# Nanobody variants against a Rickettsiaceae endonuclease

The target is an endonuclease from Rickettsiaceae, possibly just one domain of it.

Target sequence: MTFFVSCKFMKQPIVYIVTNKKNGILYTGVTSNLIKRVYQHKNDIIRGFSKKYNCKILVFYEIHETMNSVINREKQIKAGSRDKKIKLIEQTNINWDDLYNEIIL

Starting nanobody (VHH) sequence: QVQLQESGGGLVQAGGSLRLSCTTSGFTGPHRVFSWFRQAPGEEREFVGEIDLNDGSTRYADSVKGRFTISRDNAKNTFYLQMNSLKTEDTAVYYCARKLPRIPRYDSALYYFPWGQGTQVTVSS

In silico complex, binder last:
Amino acid sequence: MTFFVSCKFMKQPIVYIVTNKKNGILYTGVTSNLIKRVYQHKNDIIRGFSKKYNCKILVFYEIHETMNSVINREKQIKAGSRDKKIKLIEQTNINWDDLYNEIIL
Amino acid sequence: QVQLQESGGGLVQAGGSLRLSCTTSGFTGPHRVFSWFRQAPGEEREFVGEIDLNDGSTRYADSVKGRFTISRDNAKNTFYLQMNSLKTEDTAVYYCARKLPRIPRYDSALYYFPWGQGTQVTVSS
């Protein structure tokens, strides 16, 4: 059972990055429900690029007050170089820990 | 799965005391910073105080400092909000919540998961 079936909380506009391994393939997405979205990645529910490259490790997230702000941030991150994305991850998560585990445990 | 449940709310006269409990379950990782929030009718959730269950350190909002105390009983997976010298302005639904990891600076309700269901505290004059 996912956390979101039994628990209700405020919507959280979030931009996030998942990867398949340290220094691996990076996928950037947005969601209003981070835990549910990462669960979907981990269980192959999300089709496309992230499923093709097995991107299931949550390595970065950033909370915004509005969907407009987070969508603009997503565009900025996606437009950036791989090195910029790695720098963004490592500012808060130098070891590329799976932040999903930190949230659910 | 990680869960929180508040208890201990009720009706109390101004100047009185009340203790709320938050029972935690499923938290097996190192990120165990928890907070109390409250929400009065028509208002947003307001930070009340926090406790790090690993070392017992606490922090409080100015509006409750000196009157409210947060404590823990790790054997029972529970932390408490002891509310003394209650005022009618303390009337609210009280929630407990866990602070999300890797959050650099901002103490707003947006940075917390999971949340309990809330317990009503009513302070009569």

Every structure and outcome here is a computed prediction, with no measurement behind it.

## CDR3 and the target surface around Ile63 and Glu102

The first design carries p.Leu100Thr, in the binder's CDR3, where the leucine rests against target Ile103. Predicted binding is reduced, so the starting sequence remains the current lead. The variant has no dependable pose from which to read new contacts. Threonine is shorter and more polar than leucine, and probably covers this hydrophobic spot less well.

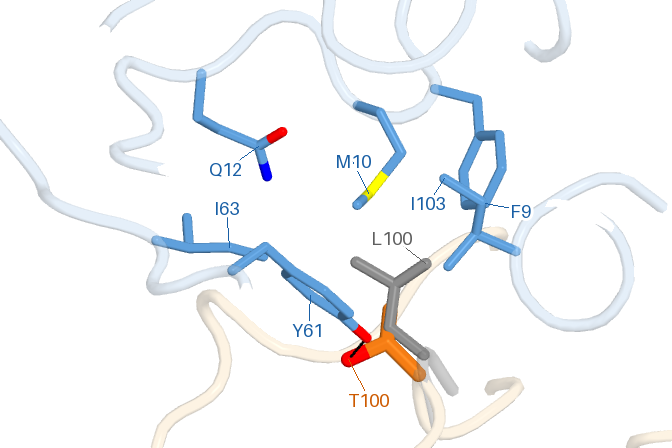
The p.Leu100Thr swap, with the old side chain in gray, the new one in orange and target residues, including Met10 and Ile103, in blue. In every panel, a dashed line is a polar contact in that particular model; only those that persist from model to model count as bonds in the text.

Two residues along, p.Arg102Met replaces an arginine that forms salt bridges with target Asp97 and Glu102, hydrogen bonds to target Asn93 and the Thr92 backbone, and lies against target Leu99. The design is inferior by the score. Its placement on the target is uncertain. Methionine can mimic the greasy stem of arginine, so the likely loss is the charged, hydrogen-donating guanidinium tip.

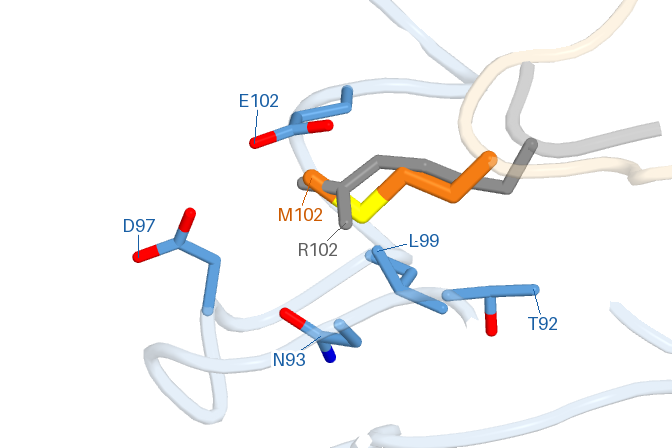
The p.Arg102Met swap among target Thr92, Asn93, Asp97, Leu99 and Glu102.

With p.Tyr111Arg, a flexible cation takes the place of a CDR3 ring that leans on target Ile63. The modelled interface deteriorates sharply, and no reliable pose emerges. An isoleucine offers nothing to a charge, and presumably pairs better with the flat face of tyrosine.

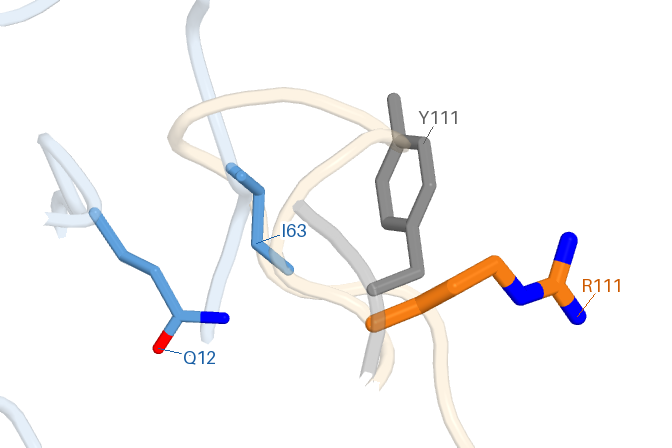
The p.Tyr111Arg variant laid onto the earlier design's pose, with target Gln12 and Ile63.

Next, p.Arg102Gly removes the whole side chain that reaches target Asp97, Glu102 and their neighbours. Predicted binding is greatly reduced. The complex cannot be modelled with confidence, but a larger penalty than for methionine makes chemical sense: glycine gives up the stem as well as the tip, and may loosen the loop.

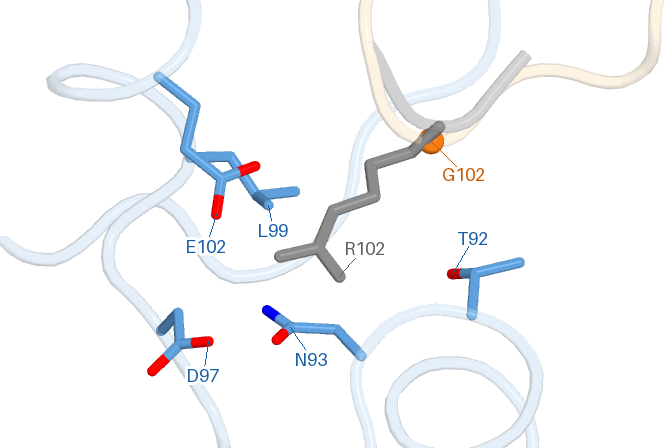
The p.Arg102Gly swap, with target residues including Asp97, Leu99 and Glu102.

The swap p.Pro101His changes a proline whose backbone hydrogen bonds to target Tyr61 and whose ring sits against target Glu102 and Ile103. By the score this is far inferior, and the binder finds no convincing position. Proline is compact and restricts its own backbone, so histidine may both crowd the site and relax a useful loop shape.

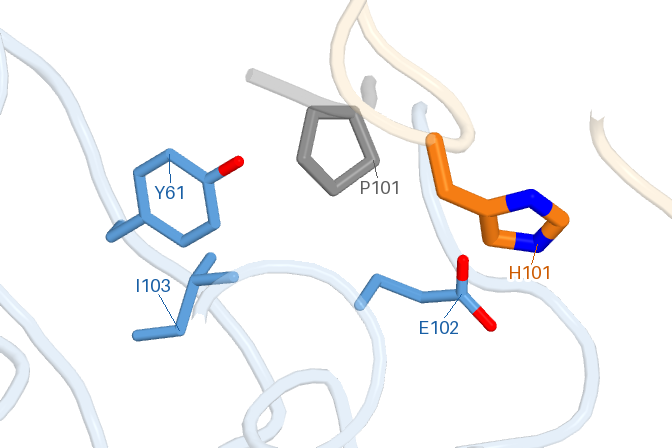
The p.Pro101His swap beside target Tyr61, Glu102 and Ile103.

Near the end of CDR3, p.Phe113Leu alters the residue that contacts target Ile35 and Ile103. The modelled interface deteriorates. With no trustworthy pose the reason is a guess, but leucine, though still hydrophobic, may lack the reach and breadth to span these isoleucines.

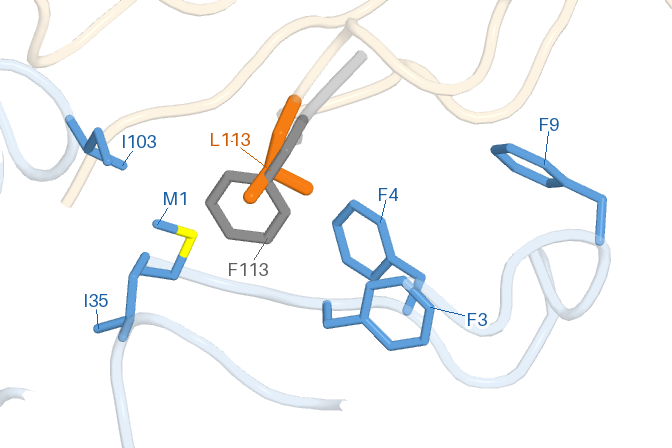
The p.Phe113Leu swap, with target residues including Phe9, Ile35 and Ile103.

In p.Pro101Arg, the proline next to target Tyr61, Glu102 and Ile103 becomes long and positively charged. Predicted binding drops steeply. No firm pose supports a salt bridge to target Glu102, and as with histidine, losing the small, rigid ring is the plausible cause.

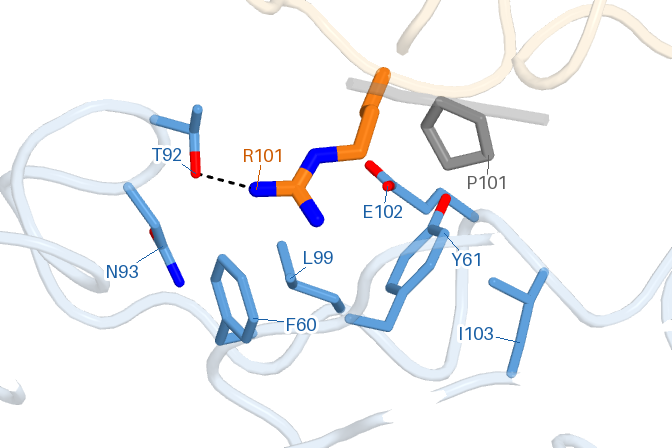
The p.Pro101Arg swap, with Tyr61, Glu102 and Ile103 among the target residues shown.

## Binder residues 98 to 103 of CDR3

The swap p.Lys99Arg exchanges one positive residue for another at a position that makes no consistent contact with the target. Predicted binding is greatly improved, and this design becomes the current lead. Arg99 has no lasting target contact either. Elsewhere, binder Leu110 gains packing against target Gln12 and Ile63, and binder Phe113 reaches target Met10, while binder Val2 loses touch with target Ile104. Arginine may help hold CDR3 in a favorable shape, though the contacts do not show how.

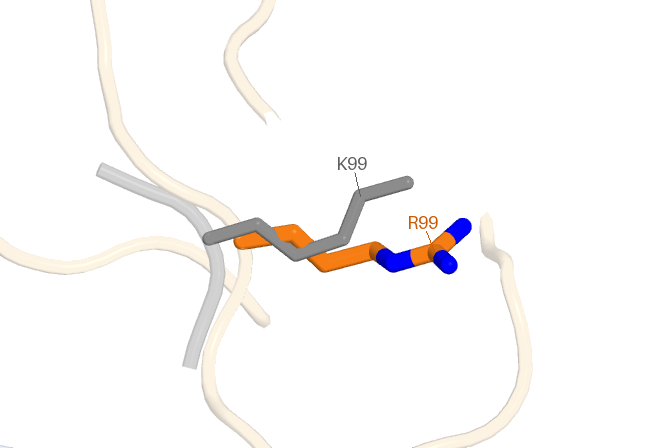
The p.Lys99Arg swap, with no target residue near enough to draw.

On the Arg99 background, p.Arg102Ser puts a small hydroxyl side chain where arginine bridges target Asp97 and Glu102. The result is far inferior by the score, with no well-defined pose. Serine can hydrogen bond, but it is uncharged and probably much too short to reach the same set of partners.

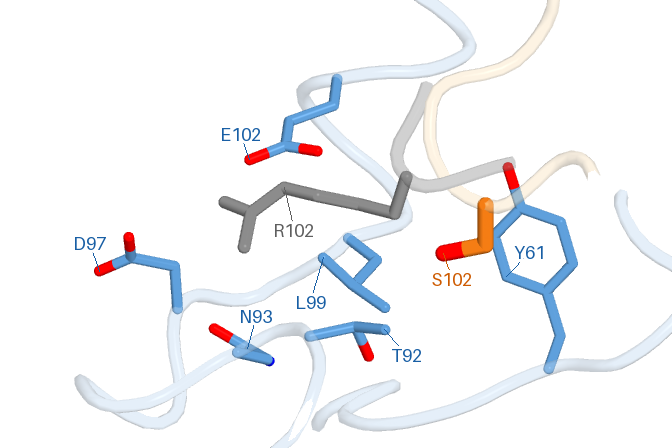
The p.Arg102Ser swap, with target residues including Thr92, Asn93, Asp97 and Glu102.

The binder's own Ile103, which rests on target Tyr61, is changed by p.Ile103Gln. The modelled interface improves markedly, and the current lead now carries p.Lys99Arg + p.Ile103Gln. Gln103 packs against target Tyr61 and Ile63 and also hydrogen bonds to the backbone of each. These target residues lie in a strand, whose available backbone groups can pair with an amide that both donates and accepts. That pairing, impossible for an isoleucine side chain, likely explains the gain.

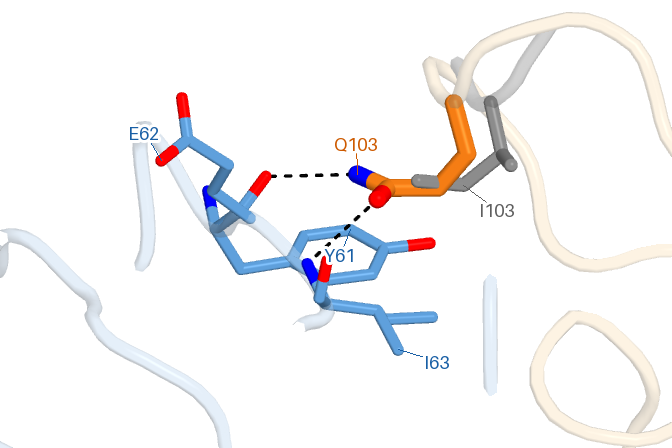
The p.Ile103Gln swap alongside target Tyr61, Glu62 and Ile63.

At the base of CDR3, p.Arg98Leu replaces an arginine that hydrogen bonds to the backbone of target Ile103. Predicted binding is much reduced. Leu98 keeps no regular contact with the target, and the binder shifts. Its Leu100 now meets target Phe9, but target Leu105 loses both its packing with binder Val2 and its backbone hydrogen bonds with CDR1 residues Thr28 and Gly29. Arg98 appears to help position the target's C-terminal end against these parts of the nanobody.

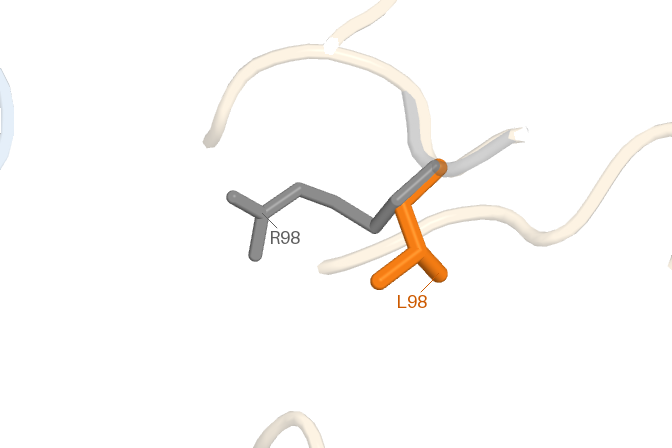
The p.Arg98Leu swap, with the old binder laid onto the new pose and no target residue close enough to draw.

An aromatic ring comes in with p.Arg102Tyr, where the current lead's arginine engages target Thr92, Asn93, Asp97, Leu99 and Glu102. The modelled interface deteriorates severely. Tyrosine lies against target Thr92, Leu99 and Glu102 and hydrogen bonds to that glutamate, but the salt bridges and the bonds to Thr92 and Asn93 are gone. Binder Pro101 also comes away from target Ile103. Filling the space is apparently no substitute for matching its charge and polar groups.

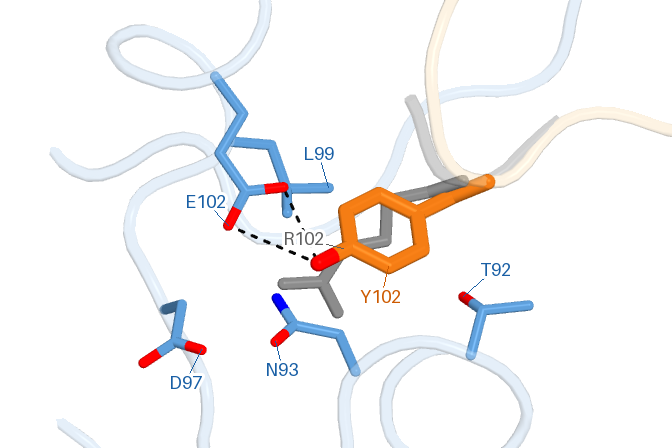
The p.Arg102Tyr swap amid target Thr92, Asn93, Asp97, Leu99 and Glu102.

The swap p.Arg102Gly returns, now alongside Arg99 and Gln103, again removing the partner of target Asp97 and Glu102. It is far inferior to the current lead by the score. Gly102 only grazes target Thr92, and the pose moves: binder Arg98 gains a hydrogen bond to the backbone of target Glu102, while binder Gln103 loses its bond to target Ile63. This suggests that Arg102 also helps keep its neighbour aligned on the strand.

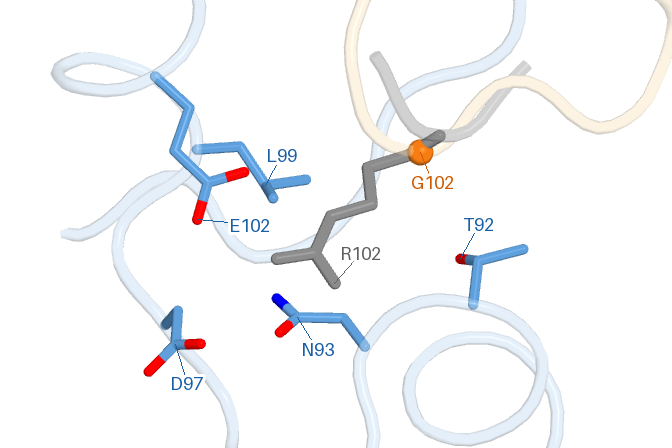
The p.Arg102Gly swap, shown with target Thr92, Asn93, Asp97, Leu99 and Glu102.

## The target strand at Tyr61 to Ile63 and its surroundings

With p.Tyr111Gly, the binder gives up the ring that covers target Ile63. Predicted binding falls a long way. Glycine makes only glancing contact with target Gln12 and Ile63. Binder Gln103 loses its hydrogen bond to the target Ile63 backbone, and binder Phe113 parts from target Met10, so the tyrosine probably braces the surrounding loop in addition to its own packing.

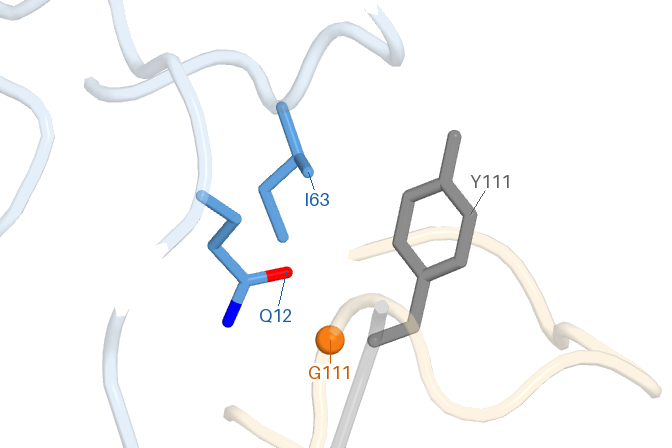
The p.Tyr111Gly swap near target Gln12 and Ile63.

At the same position, p.Tyr111Trp enlarges the ring that sits on target Ile63. The modelled interface deteriorates greatly. Tryptophan touches target Ile63 and Glu65, and binder Arg105 gains a salt bridge to that glutamate. However, binder Leu100 and Phe113 both lose target Met10, and the bond from binder Gln103 to target Ile63 disappears. The bigger ring seems to disturb the loop's fit by more than the new contacts repay.

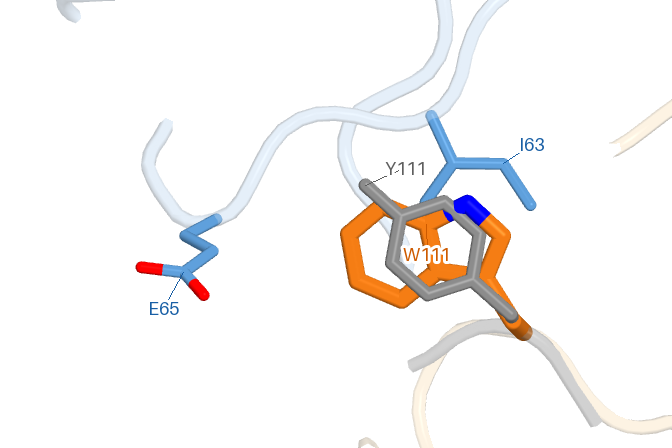
The p.Tyr111Trp swap with target Ile63 and Glu65.

In p.Arg102Asn, a short neutral amide replaces the arginine that links target Thr92, Asn93, Asp97, Leu99 and Glu102. Predicted binding is strongly reduced. Asparagine keeps only the hydrogen bond to the target Thr92 backbone, and binder Gln103 again loses its bond to target Ile63. As with serine, polarity without length or charge looks insufficient.

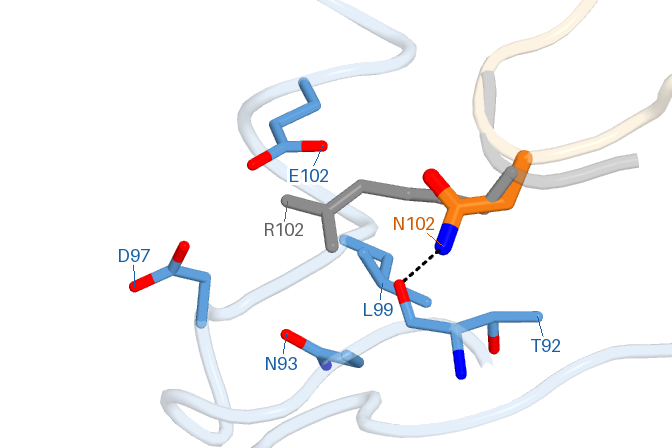
The p.Arg102Asn swap, with target residues including Thr92, Asp97 and Glu102.

The swap p.Gln103Val puts a branched hydrophobe where glutamine packs against target Tyr61 and Ile63 and bonds to their backbone. By the score, the design is much inferior. Valine just brushes target Tyr61. Like the starting isoleucine, its side chain cannot hydrogen bond, which supports the idea that this strand favors an amide with enough reach.

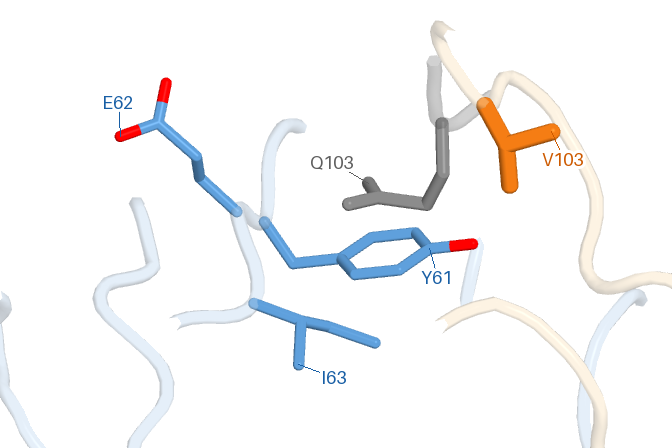
The p.Gln103Val swap next to target Tyr61, Glu62 and Ile63.

With p.Pro101Trp, the largest side chain replaces the proline that bonds through its backbone to target Tyr61 and nestles against target Glu102 and Ile103. Predicted binding is heavily reduced, and the pose is too uncertain to interpret. Histidine, arginine and tryptophan all add bulk and all free the backbone, so either effect could be responsible.

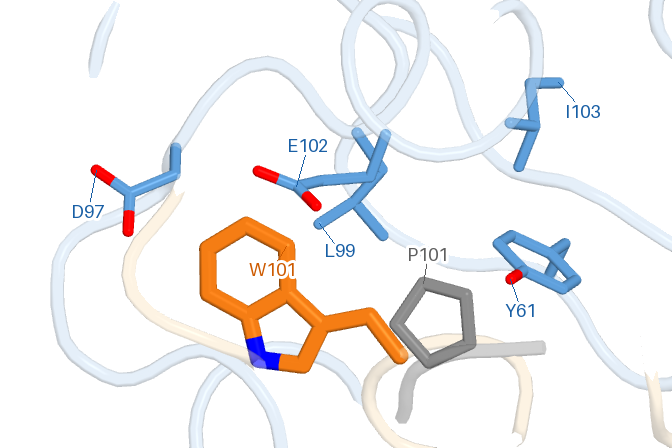
The p.Pro101Trp swap, with target residues including Tyr61, Glu102 and Ile103.

The swap p.Leu110Tyr changes a leucine that lies against target Gln12 and Glu65 and hydrogen bonds through its backbone to Gln12. The modelled interface deteriorates, and the current lead stands. Tyrosine retains those contacts, and binder Ser108 gains a hydrogen bond to target Glu65, but binder Pro101 no longer rests on target Glu102 and Ile103. The ring may fit locally at the expense of seating elsewhere in CDR3.

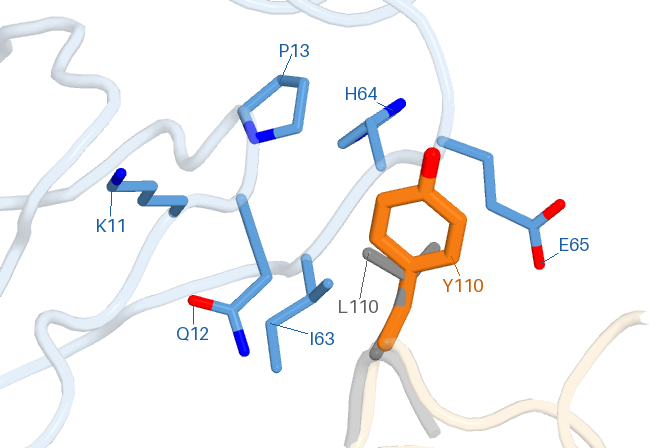
The p.Leu110Tyr swap, with target residues including Gln12, Ile63 and Glu65.

## The whole interface

The best design overall is p.Lys99Arg + p.Ile103Gln. Its predicted binding is greatly improved over the start, and its interface is modelled with confidence.

Final sequence: QVQLQESGGGLVQAGGSLRLSCTTSGFTGPHRVFSWFRQAPGEEREFVGEIDLNDGSTRYADSVKGRFTISRDNAKNTFYLQMNSLKTEDTAVYYCARRLPRQPRYDSALYYFPWGQGTQVTVSS

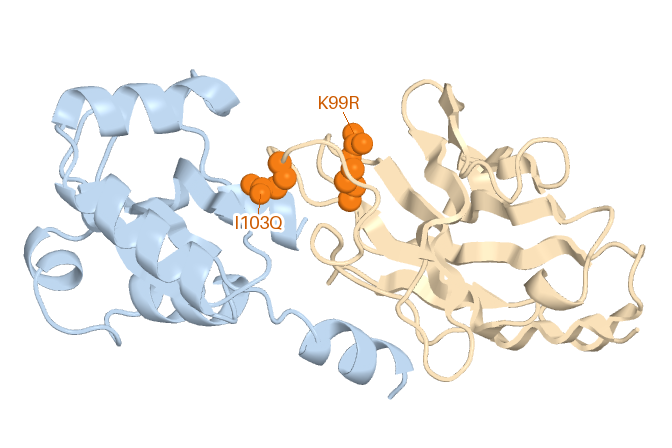
The whole final complex, with the target in pale blue, the binder in pale orange and the side chains of binder Arg99 and Gln103 as orange spheres.

The predictions favor an interface carried mainly by CDR3, with polar side chains matched closely to their partners. Binder position 102 wants arginine, whose length, charge and hydrogen-bond donors suit the site around target Asp97 and Glu102. Methionine, glycine, serine, tyrosine and asparagine all fall short there. Binder position 103 favors glutamine over isoleucine or valine, probably because it bonds to the strand backbone at target Tyr61 and Ile63. Binder Arg98 holds the backbone of target Ile103 and seems to support the contacts of binder Val2, Thr28 and Gly29 with target Leu105. At binder position 99, arginine is preferred to lysine even without steady target contact, so residues beside the contacting ones deserve attention too.

The binder's packing positions appear sensitive to shape. The models favor Leu100 against target Met10 and Ile103, a compact Pro101 against target Glu102 and Ile103, and Leu110 against target Gln12 and Glu65. They also favor the rings of Tyr111, on target Ile63, and Phe113, among target Cys7, Met10 and Ile35.

On the same predictions, the binder changes to avoid are removing the charge at 98 or 102, adding bulk at 101 or 110, shortening the side chain at 100 or 113, and making 111 tiny, charged or larger. A new contact is not enough to recommend a swap, since several designs here gain one while losing others across the interface.